Shaping a minibinder against a bacterial ASCH domain-containing protein

The site on this bacterial ASCH domain-containing protein posed a problem of mixed chemistry. A helix displayed leucine, tyrosine and histidine side chains, with tryptophans and charged groups nearby. A binder had to cover the nonpolar surfaces while leaving polar atoms access to water or a hydrogen-bonding partner.

Target sequence: MKILSIKQPWAWLIVEGLKDVENRTWYTNFRGKFLVHAGKSFDDLGYYYLLHWGNTKEKKAISEMLPSKSDFYKGGIVGISEVVNCVTKSESIWFEGPFGFMLGESRPLDFIPLKGKLGFFESEELKIFTAKSCKILKDNSVKIAEDEMMEGGTGGSRE

Starting minibinder, 89 residues: MSKAEELRAILLEELGNPSEDAKKLAAQAKAAVEKAEAAGKKVYVKDLLKADKAALKVLDDADLNKFFAGMVKFENKYGINPFGKDMRS

Folding the sequences together gives this model.
């Protein structure tokens, strides 16, 4: 399964289903599910703007839902999403361009520490995923089963 | 009151009892608006970005929340979108 590194707080907004576009300077032909990796870097300006940006009911609700800056997971897998299209125009409040990856169903996953990379990448430890489950039962032994990567007892940790 | 002084007044009001660093940052934000107005230009996000970045370096989280509450209030009043054209992920 492919992985994409995204800075916080934007990764959180995606996995919580609040942000439906990922902006990039490059086009992609990739379509399908991908793991959302929260990068080590934090977008402080974006965070403080989001805390106060509300001039509509939707925007105010997002401001109120934001965790404290220290509560965001960084440097690992935080959820799963889907690229359904790559566009140069969108009416989404999240679209900035020049390219927008339109996102399908998103949901959070238990945190899995992982080094990030540029663009879409794969991890040998996380290579075996199923459409049913994307949780890891073991650290570097994830090459075992192609159809299962579920771990219900894997705890997340915050940095 | 000029837009520049209005920005400074908003920032100091949101901060309440500002530190010397916070007072300097409010003055820096005012100066950025003065520079744009003196050039006969609209105020854009880029004109305020230097003050925003300076605030991130010197203010604690509590004062950052107050400072950005003021900045966003001013930006909304004058139709300045800090994330539109400059937002990238």
């Amino acid at each position: 399964m492919k992985i994409l590194s995204i800075k916080q707080p934007w990764a959180w907004l995606i996995v919580e289903g609040l942000k439906d576009v990922e902006n990039r300077t490059w086009y992609t032909n990739f379509r399908g599910k991908f793991l959302v990796h929260a990068g080590k870097s934090f977008d402080d300006l974006g965070y403080y703007y989001l805390l106060h940006w509300g001039n509509t009911k939707e925007k105010k609700a997002i401001s109120e839902m934001l965790p404290s800056k220290s509560d965001f997971y960084k440097g690992g897998i935080v959820g799963i999403s889907e690229v359904v299209n790559c566009v140069t125009k969108s009416e989404s409040i999240w679209f900035e361009g020049p390219f927008g990856f339109m996102l399908g169903e998103s949901r959070p996953l238990d945190f899995i520490p992982l080094k990030g990379k540029l663009g879409f990448f794969e991890s040998e430890e996380l290579k075996i995923f199923t459409a049913k489950s994307c949780k890891i039962l073991k650290d570097n032994s994830v090459k075992i089963a192609e159809d299962e990567m579920m771990e219900g007892g894997t705890g997340g940790s915050r940095e | 009151m000029s837009k520049a002084e209005e920005l400074r007044a908003i920032l100091l009001e949101e901060l309440g009892n500002p530190s010397e660093d916070a007072k300097k940052l409010a003055a820096q934000a005012k100066a950025a608006v003065e520079k744009a107005e003196a050039a006969g230009k609209k105020v854009y996000v880029k004109d305020l970005l230097k003050a925003d970045k300076a605030a991130l370096k010197v203010l604690d989280d509590a004062d950052l929340n107050k400072f950005f509450a003021g900045m966003v209030k001013f930006e909304n009043k004058y139709g300045i979108n800090p994330f539109g054209k400059d937002m990238r992920s």

All structures and binding outcomes here were computed, not measured. Each mutant was made from, and compared with, the best design so far, called the template. In the starting model, the binder's third and fourth helices lay against target L45, Y48, Y49 and H52, while its tail reached target W10, E22 and E96.

The first mutant combined L49Y, K53E and F68W, and predicted affinity fell sharply. Binder F68 had rested against target L45 and Y48, while binder K53 and, marginally, L49 met target L45. The mutant could not be placed reliably on the target. A larger ring at position 68 may have crowded the interface, but the other replacements could also have contributed.

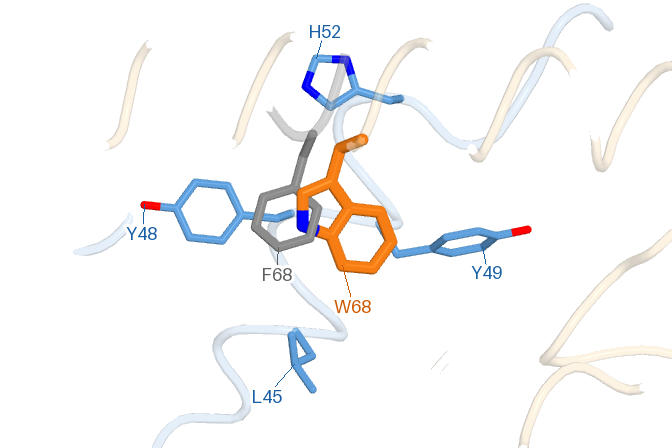
Binder F68W is shown near target L45, Y48, Y49 and H52, with the old side chain gray, the new one orange and target residues blue. In every panel, a dashed line is a polar contact in that particular model; the text follows the consensus of the predictions, so the two can differ.

Together, Q28E, A62E and V72T were predicted to be roughly neutral and were not kept. Binder positions 28 and 62 made no lasting target contact before or after. Threonine, similar in shape to valine, preserved packing against target Y49 and H52 and added a hydrogen bond to the H52 backbone. The pose shifted, bringing binder F83 against target W10 and L50, yet the added contacts brought no clear benefit.

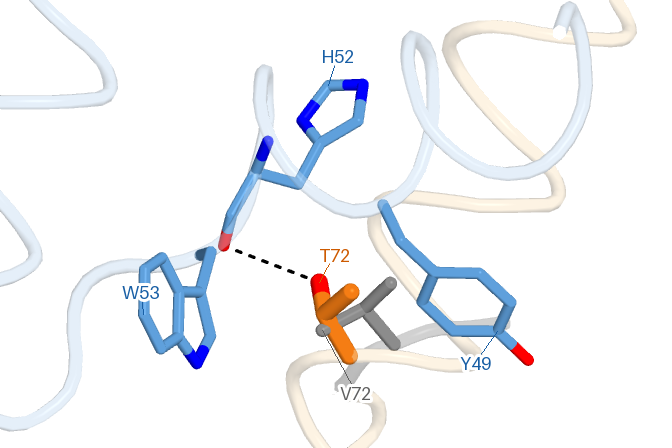
Binder V72T is shown with target Y49, H52 and W53.

A69L was predicted to impair binding. This alanine in the binder's fourth helix had sat against target H52, and the leucine mutant yielded no dependable pose. The space beside the histidine may have been too tight for a larger side chain.

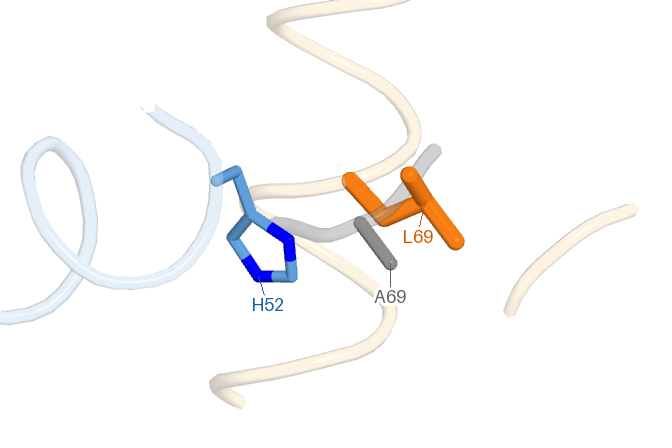
Binder A69L is shown beside target H52.

F68P was predicted to destabilize the complex severely. Its binding geometry was uncertain, but chemistry suggested an explanation. Proline removed the ring that had covered target L45 and Y48 and, lacking a backbone amide hydrogen, probably disturbed the binder's fourth helix as well.

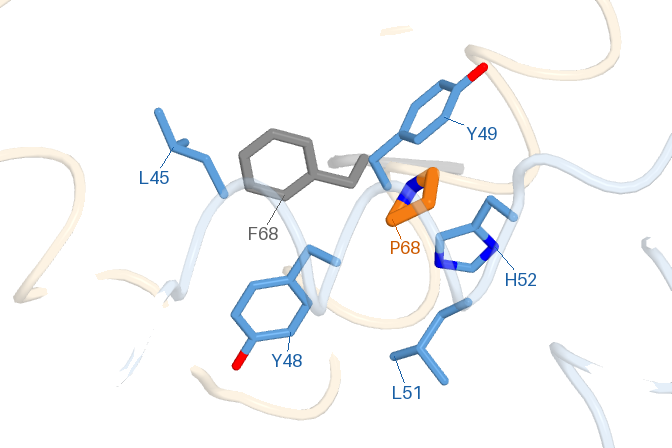
The F68P mutant is laid onto the earlier pose, beside target L45, Y48, Y49, L51 and H52.

With N65L, predicted affinity fell steeply. Binder N65, also in the fourth helix, had lain against target Y48 and formed a backbone hydrogen bond with target H52. No trustworthy pose emerged for the mutant. Leucine is close to asparagine in size, which suggested that the polar amide mattered.

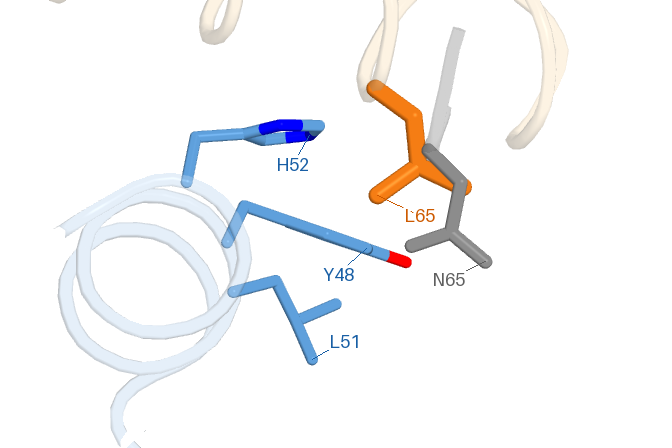
Binder N65L is shown with target Y48, L51 and H52.

The combination of L56P, D61T and D86E was predicted to be strongly deleterious. Binder L56 had contacted target D44, L45 and Y48, and binder D86 had made a backbone hydrogen bond to target E96. Binder D61 had offered a hydrogen bond to target Y48 and a salt bridge to target K69. Threonine could not supply that charge, but without a reliable pose the cause remained open.

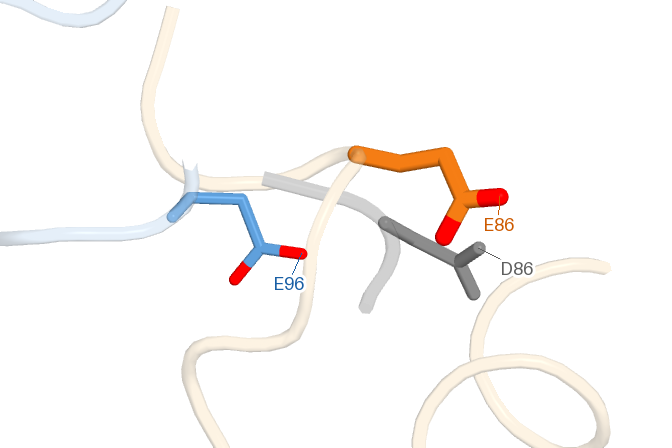
Binder D86E is shown beside target E96.

N65M was predicted to destabilize the complex. Methionine retained the packing against target Y48 and the backbone hydrogen bond to target H52, and it also reached target L51. However, the salt bridge between binder D61 and target K69 disappeared. Although less damaging than leucine, this nonpolar side chain also seemed a poor substitute for the amide.

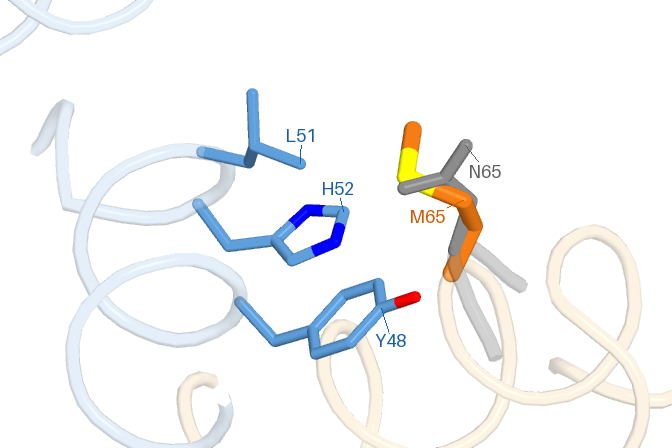
Binder N65M is shown with target Y48, L51 and H52.

Predicted affinity fell when V72I, N76S and F83N were combined. Binder V72 had nestled against target Y49 and H52, binder F83 had also met Y49, and binder N76 had only grazed target W53. The mutant's placement was uncertain, so crowding at position 72 and loss of the ring at 83 were only possible explanations.

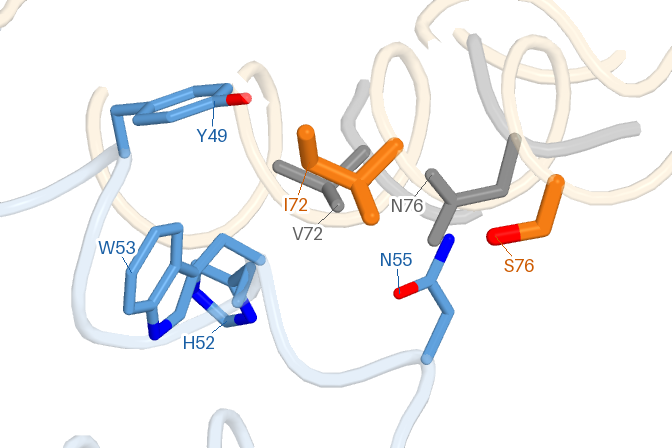
Binder V72I and N76S are shown with target Y49, H52, W53 and N55.

L56P alone left predicted affinity essentially unchanged, and the starting design remained the template. In the binder's third helix, proline kept contact with target L45 but gave up target D44 and Y48. Those contacts appeared dispensable, so the earlier decline with L56P, D61T and D86E probably arose from the other replacements or from the combination.

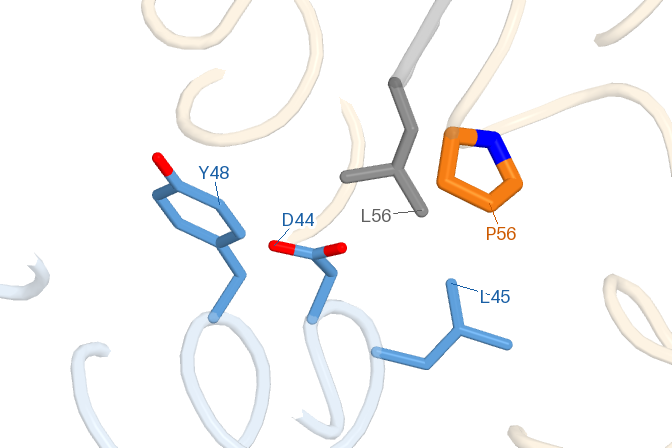
Binder L56P is shown with target D44, L45 and Y48.

With L49K, D86N and R88V, predicted affinity rose sharply, and this mutant became the template. In the binder's tail, R88 had met target E96 through packing and a backbone hydrogen bond, whereas valine lay against target W10, W94 and E96. Binder position 86 lost its backbone hydrogen bond to E96, and position 49 lost its glancing contact with target L45.

The pose also shifted. Binder M87 settled against target Y49, binder S89 made a backbone hydrogen bond to target N23, and binder D61 approached the similarly charged target D44. Fitting a compact nonpolar group against the tryptophans was a plausible source of the gain, although no mutant isolated R88V.

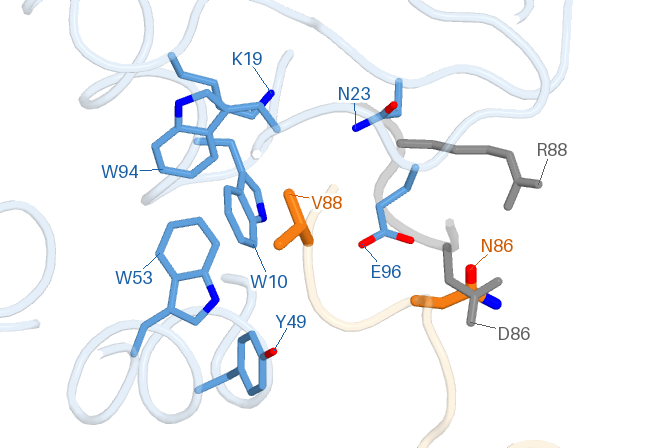
Binder R88V and D86N are shown near target W10, Y49, W94 and E96, with the old binder laid onto the new pose.

N65S was predicted to impair binding severely. In the new template, binder N65 lay against target Y48 and hydrogen-bonded to target H52 through both backbone and side chain. Serine kept the bonds but lost the packing. As the binder shifted, its D61 stopped packing against target Y48 and its M87 left target Y49, while its D52 and L56 gained contacts. Considered alongside leucine and methionine, serine suggested that position 65 needed both polarity and enough reach to cover Y48.

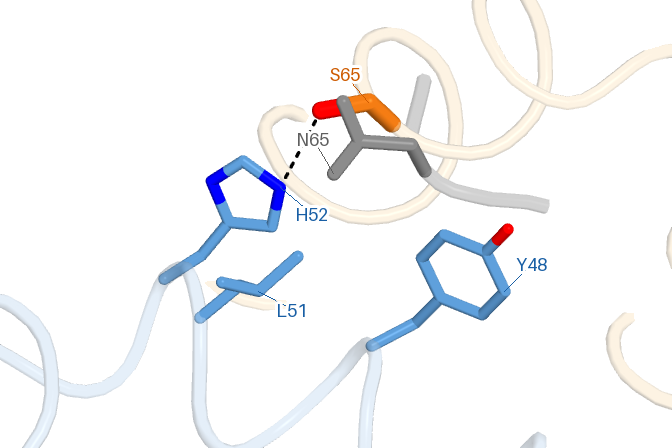
Binder N65S is shown with target Y48, L51 and H52.

A mutant carrying D61F, N76L and M87F was predicted to destabilize the complex greatly. Binder F61 still met target Y48 and removed the like-charge pairing with target D44, but it forfeited the hydrogen bond to Y48 and the salt bridge to target K69. Binder L76 only brushed target N55, where asparagine had packed, and binder F87 lost methionine's contact with target Y49. Binder N65 also lost its packing against Y48, so no single loss could be blamed.

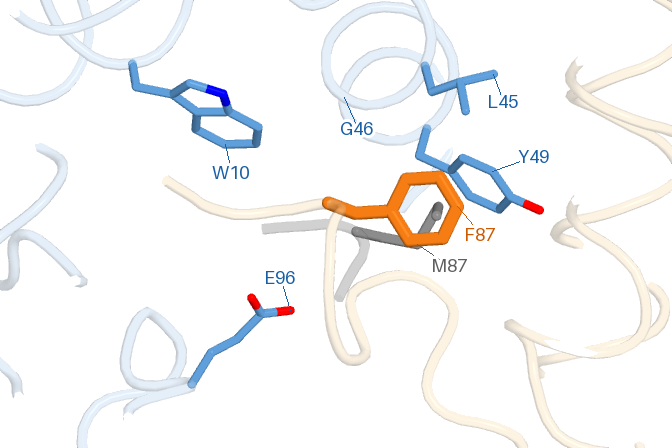
Binder M87F is shown with target W10, L45, G46, Y49 and E96.

K53W, N86S and M87A were jointly predicted to be deleterious. Binder W53 scarcely reached target L45, against which lysine had rested. Binder S86 gained contact with target Y49 and a hydrogen bond to target E96, while binder A87 still met Y49. Poorer coverage of L45 or the smaller side chain at 87 may have outweighed those gains.

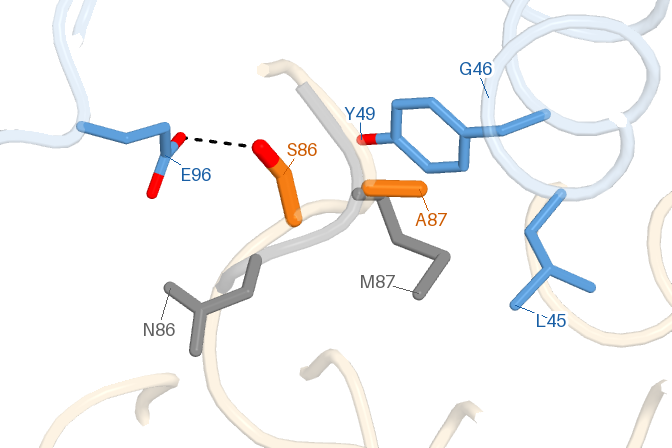
Binder M87A and N86S are shown with target L45, G46, Y49 and E96.

M71L was predicted to improve binding and was carried into the template. Neither side chain at this fourth-helix position touched the target consistently, although binder V88 gained contact with target Y49. Leucine may have adjusted the binder's internal packing, but direct contacts did not explain the result.

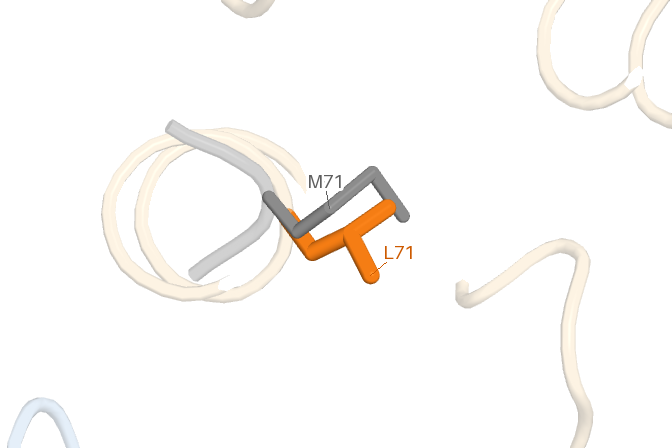
Binder M71L is shown with no target residue close enough to be drawn.

Combining N65G, N76S and V88I brought a large fall in predicted affinity. Binder G65 lost the hydrogen bonds to target H52 and most contact with target Y48, and binder S76 no longer reached target N55. Binder I88 kept valine's partners and added target W53. Elsewhere, binder K57 left target L45, and binder E75 lost its hydrogen bond to target Y49. Earlier results at position 65 made glycine a likely contributor.

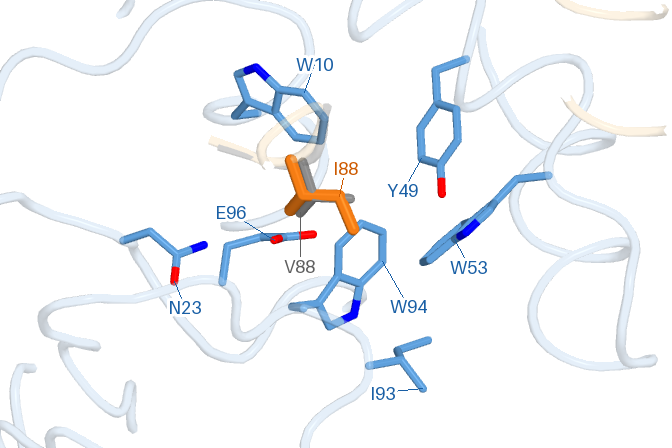
Binder V88I is shown among target W10, Y49, W53, W94 and E96.

K53E, L56I and K85R together were predicted to impair binding greatly. Binder positions 53 and 56 still met target L45, isoleucine added target D44, and position 85 remained at the fringe of target E96. The pose shifted, however, removing the packing of binder K57 against target L45 and of binder D61 against target Y48. Extra negative charge near the acidic end of the target helix may have been unfavorable, though the contacts did not establish this.

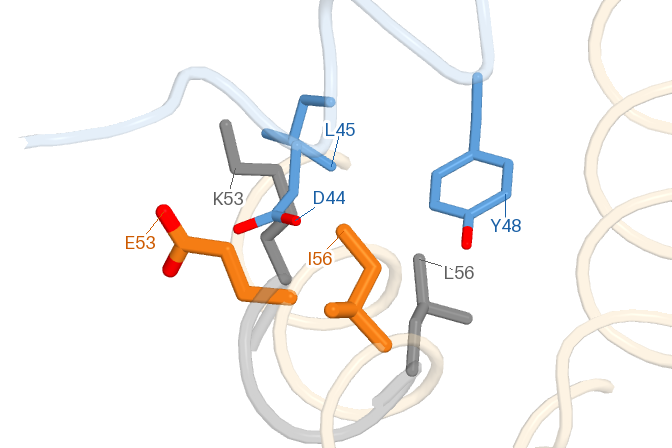
Binder L56I and K53E are shown near target D44, L45 and Y48, with the old binder laid onto the new pose.

The mutant with F68E, E75Q and N81H was predicted to be strongly deleterious. Binder F68 had spanned target L45, Y48 and Y49, whereas glutamate met only Y48. Binder Q75 stayed against target Y49 but lost the hydrogen bond, while binder H81 gained one to that tyrosine. The binder adopted a different pose, plausibly because a carboxylate was costly to bury where a phenyl ring had been, though that replacement was not tested alone.

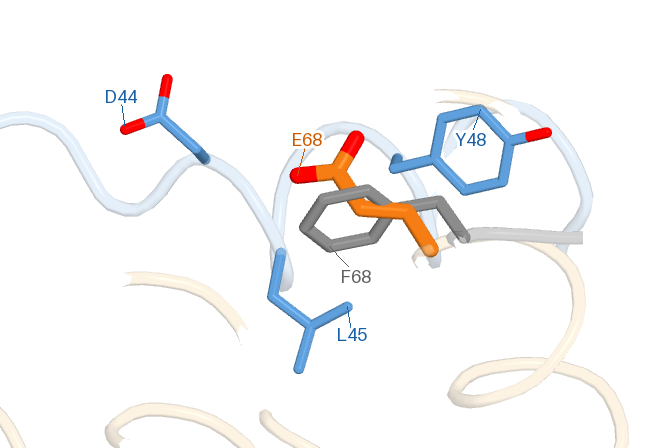
Binder F68E is shown near target D44, L45 and Y48, with the old binder laid onto the new pose.

The best design overall carried L49K, M71L, D86N and R88V. Its predicted affinity was far above that of the start, and its interface was modelled with confidence.

Final sequence: MSKAEELRAILLEELGNPSEDAKKLAAQAKAAVEKAEAAGKKVYVKDLKKADKAALKVLDDADLNKFFAGLVKFENKYGINPFGKNMVS

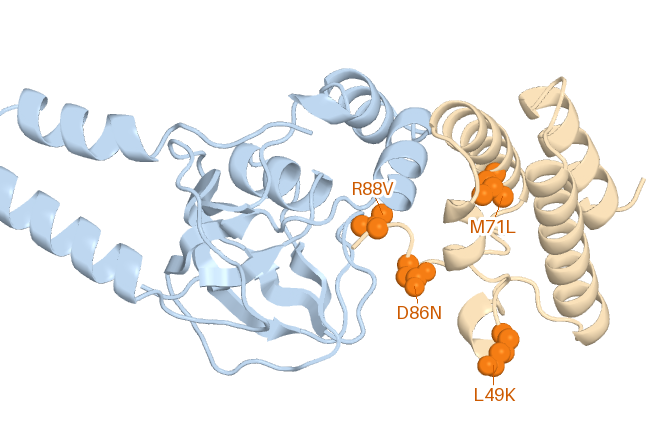
The whole final complex is shown with the target pale blue, the binder pale orange and the side chains that differ from the start as orange spheres.

The predictions favored a binder that covered target L45, Y48, Y49 and H52 with well-fitted side chains. On the binder's fourth helix, this meant a phenyl ring at 68, a small residue at 69, a valine-sized one at 72 and asparagine at 65, where every replacement tried lowered predicted affinity. Binder D61 and E75 supplied acidic partners for target K69 and Y49. In the tail, the favored design placed nonpolar V88 against target W10 and W94, and M87 against target Y49, although the evidence for these acidic and tail positions came from combined replacements. Leucine was preferred at binder position 71, away from direct contact.

The predictions disfavored proline at binder position 68, added bulk at 69, and nonpolar or shortened side chains at 65. They also went against combinations that put tryptophan or glutamate at 68, removed the charge at 61 or replaced the lysine at 53. Added contacts alone were a poor guide, since several mutants gained them while predicted affinity stayed level or fell.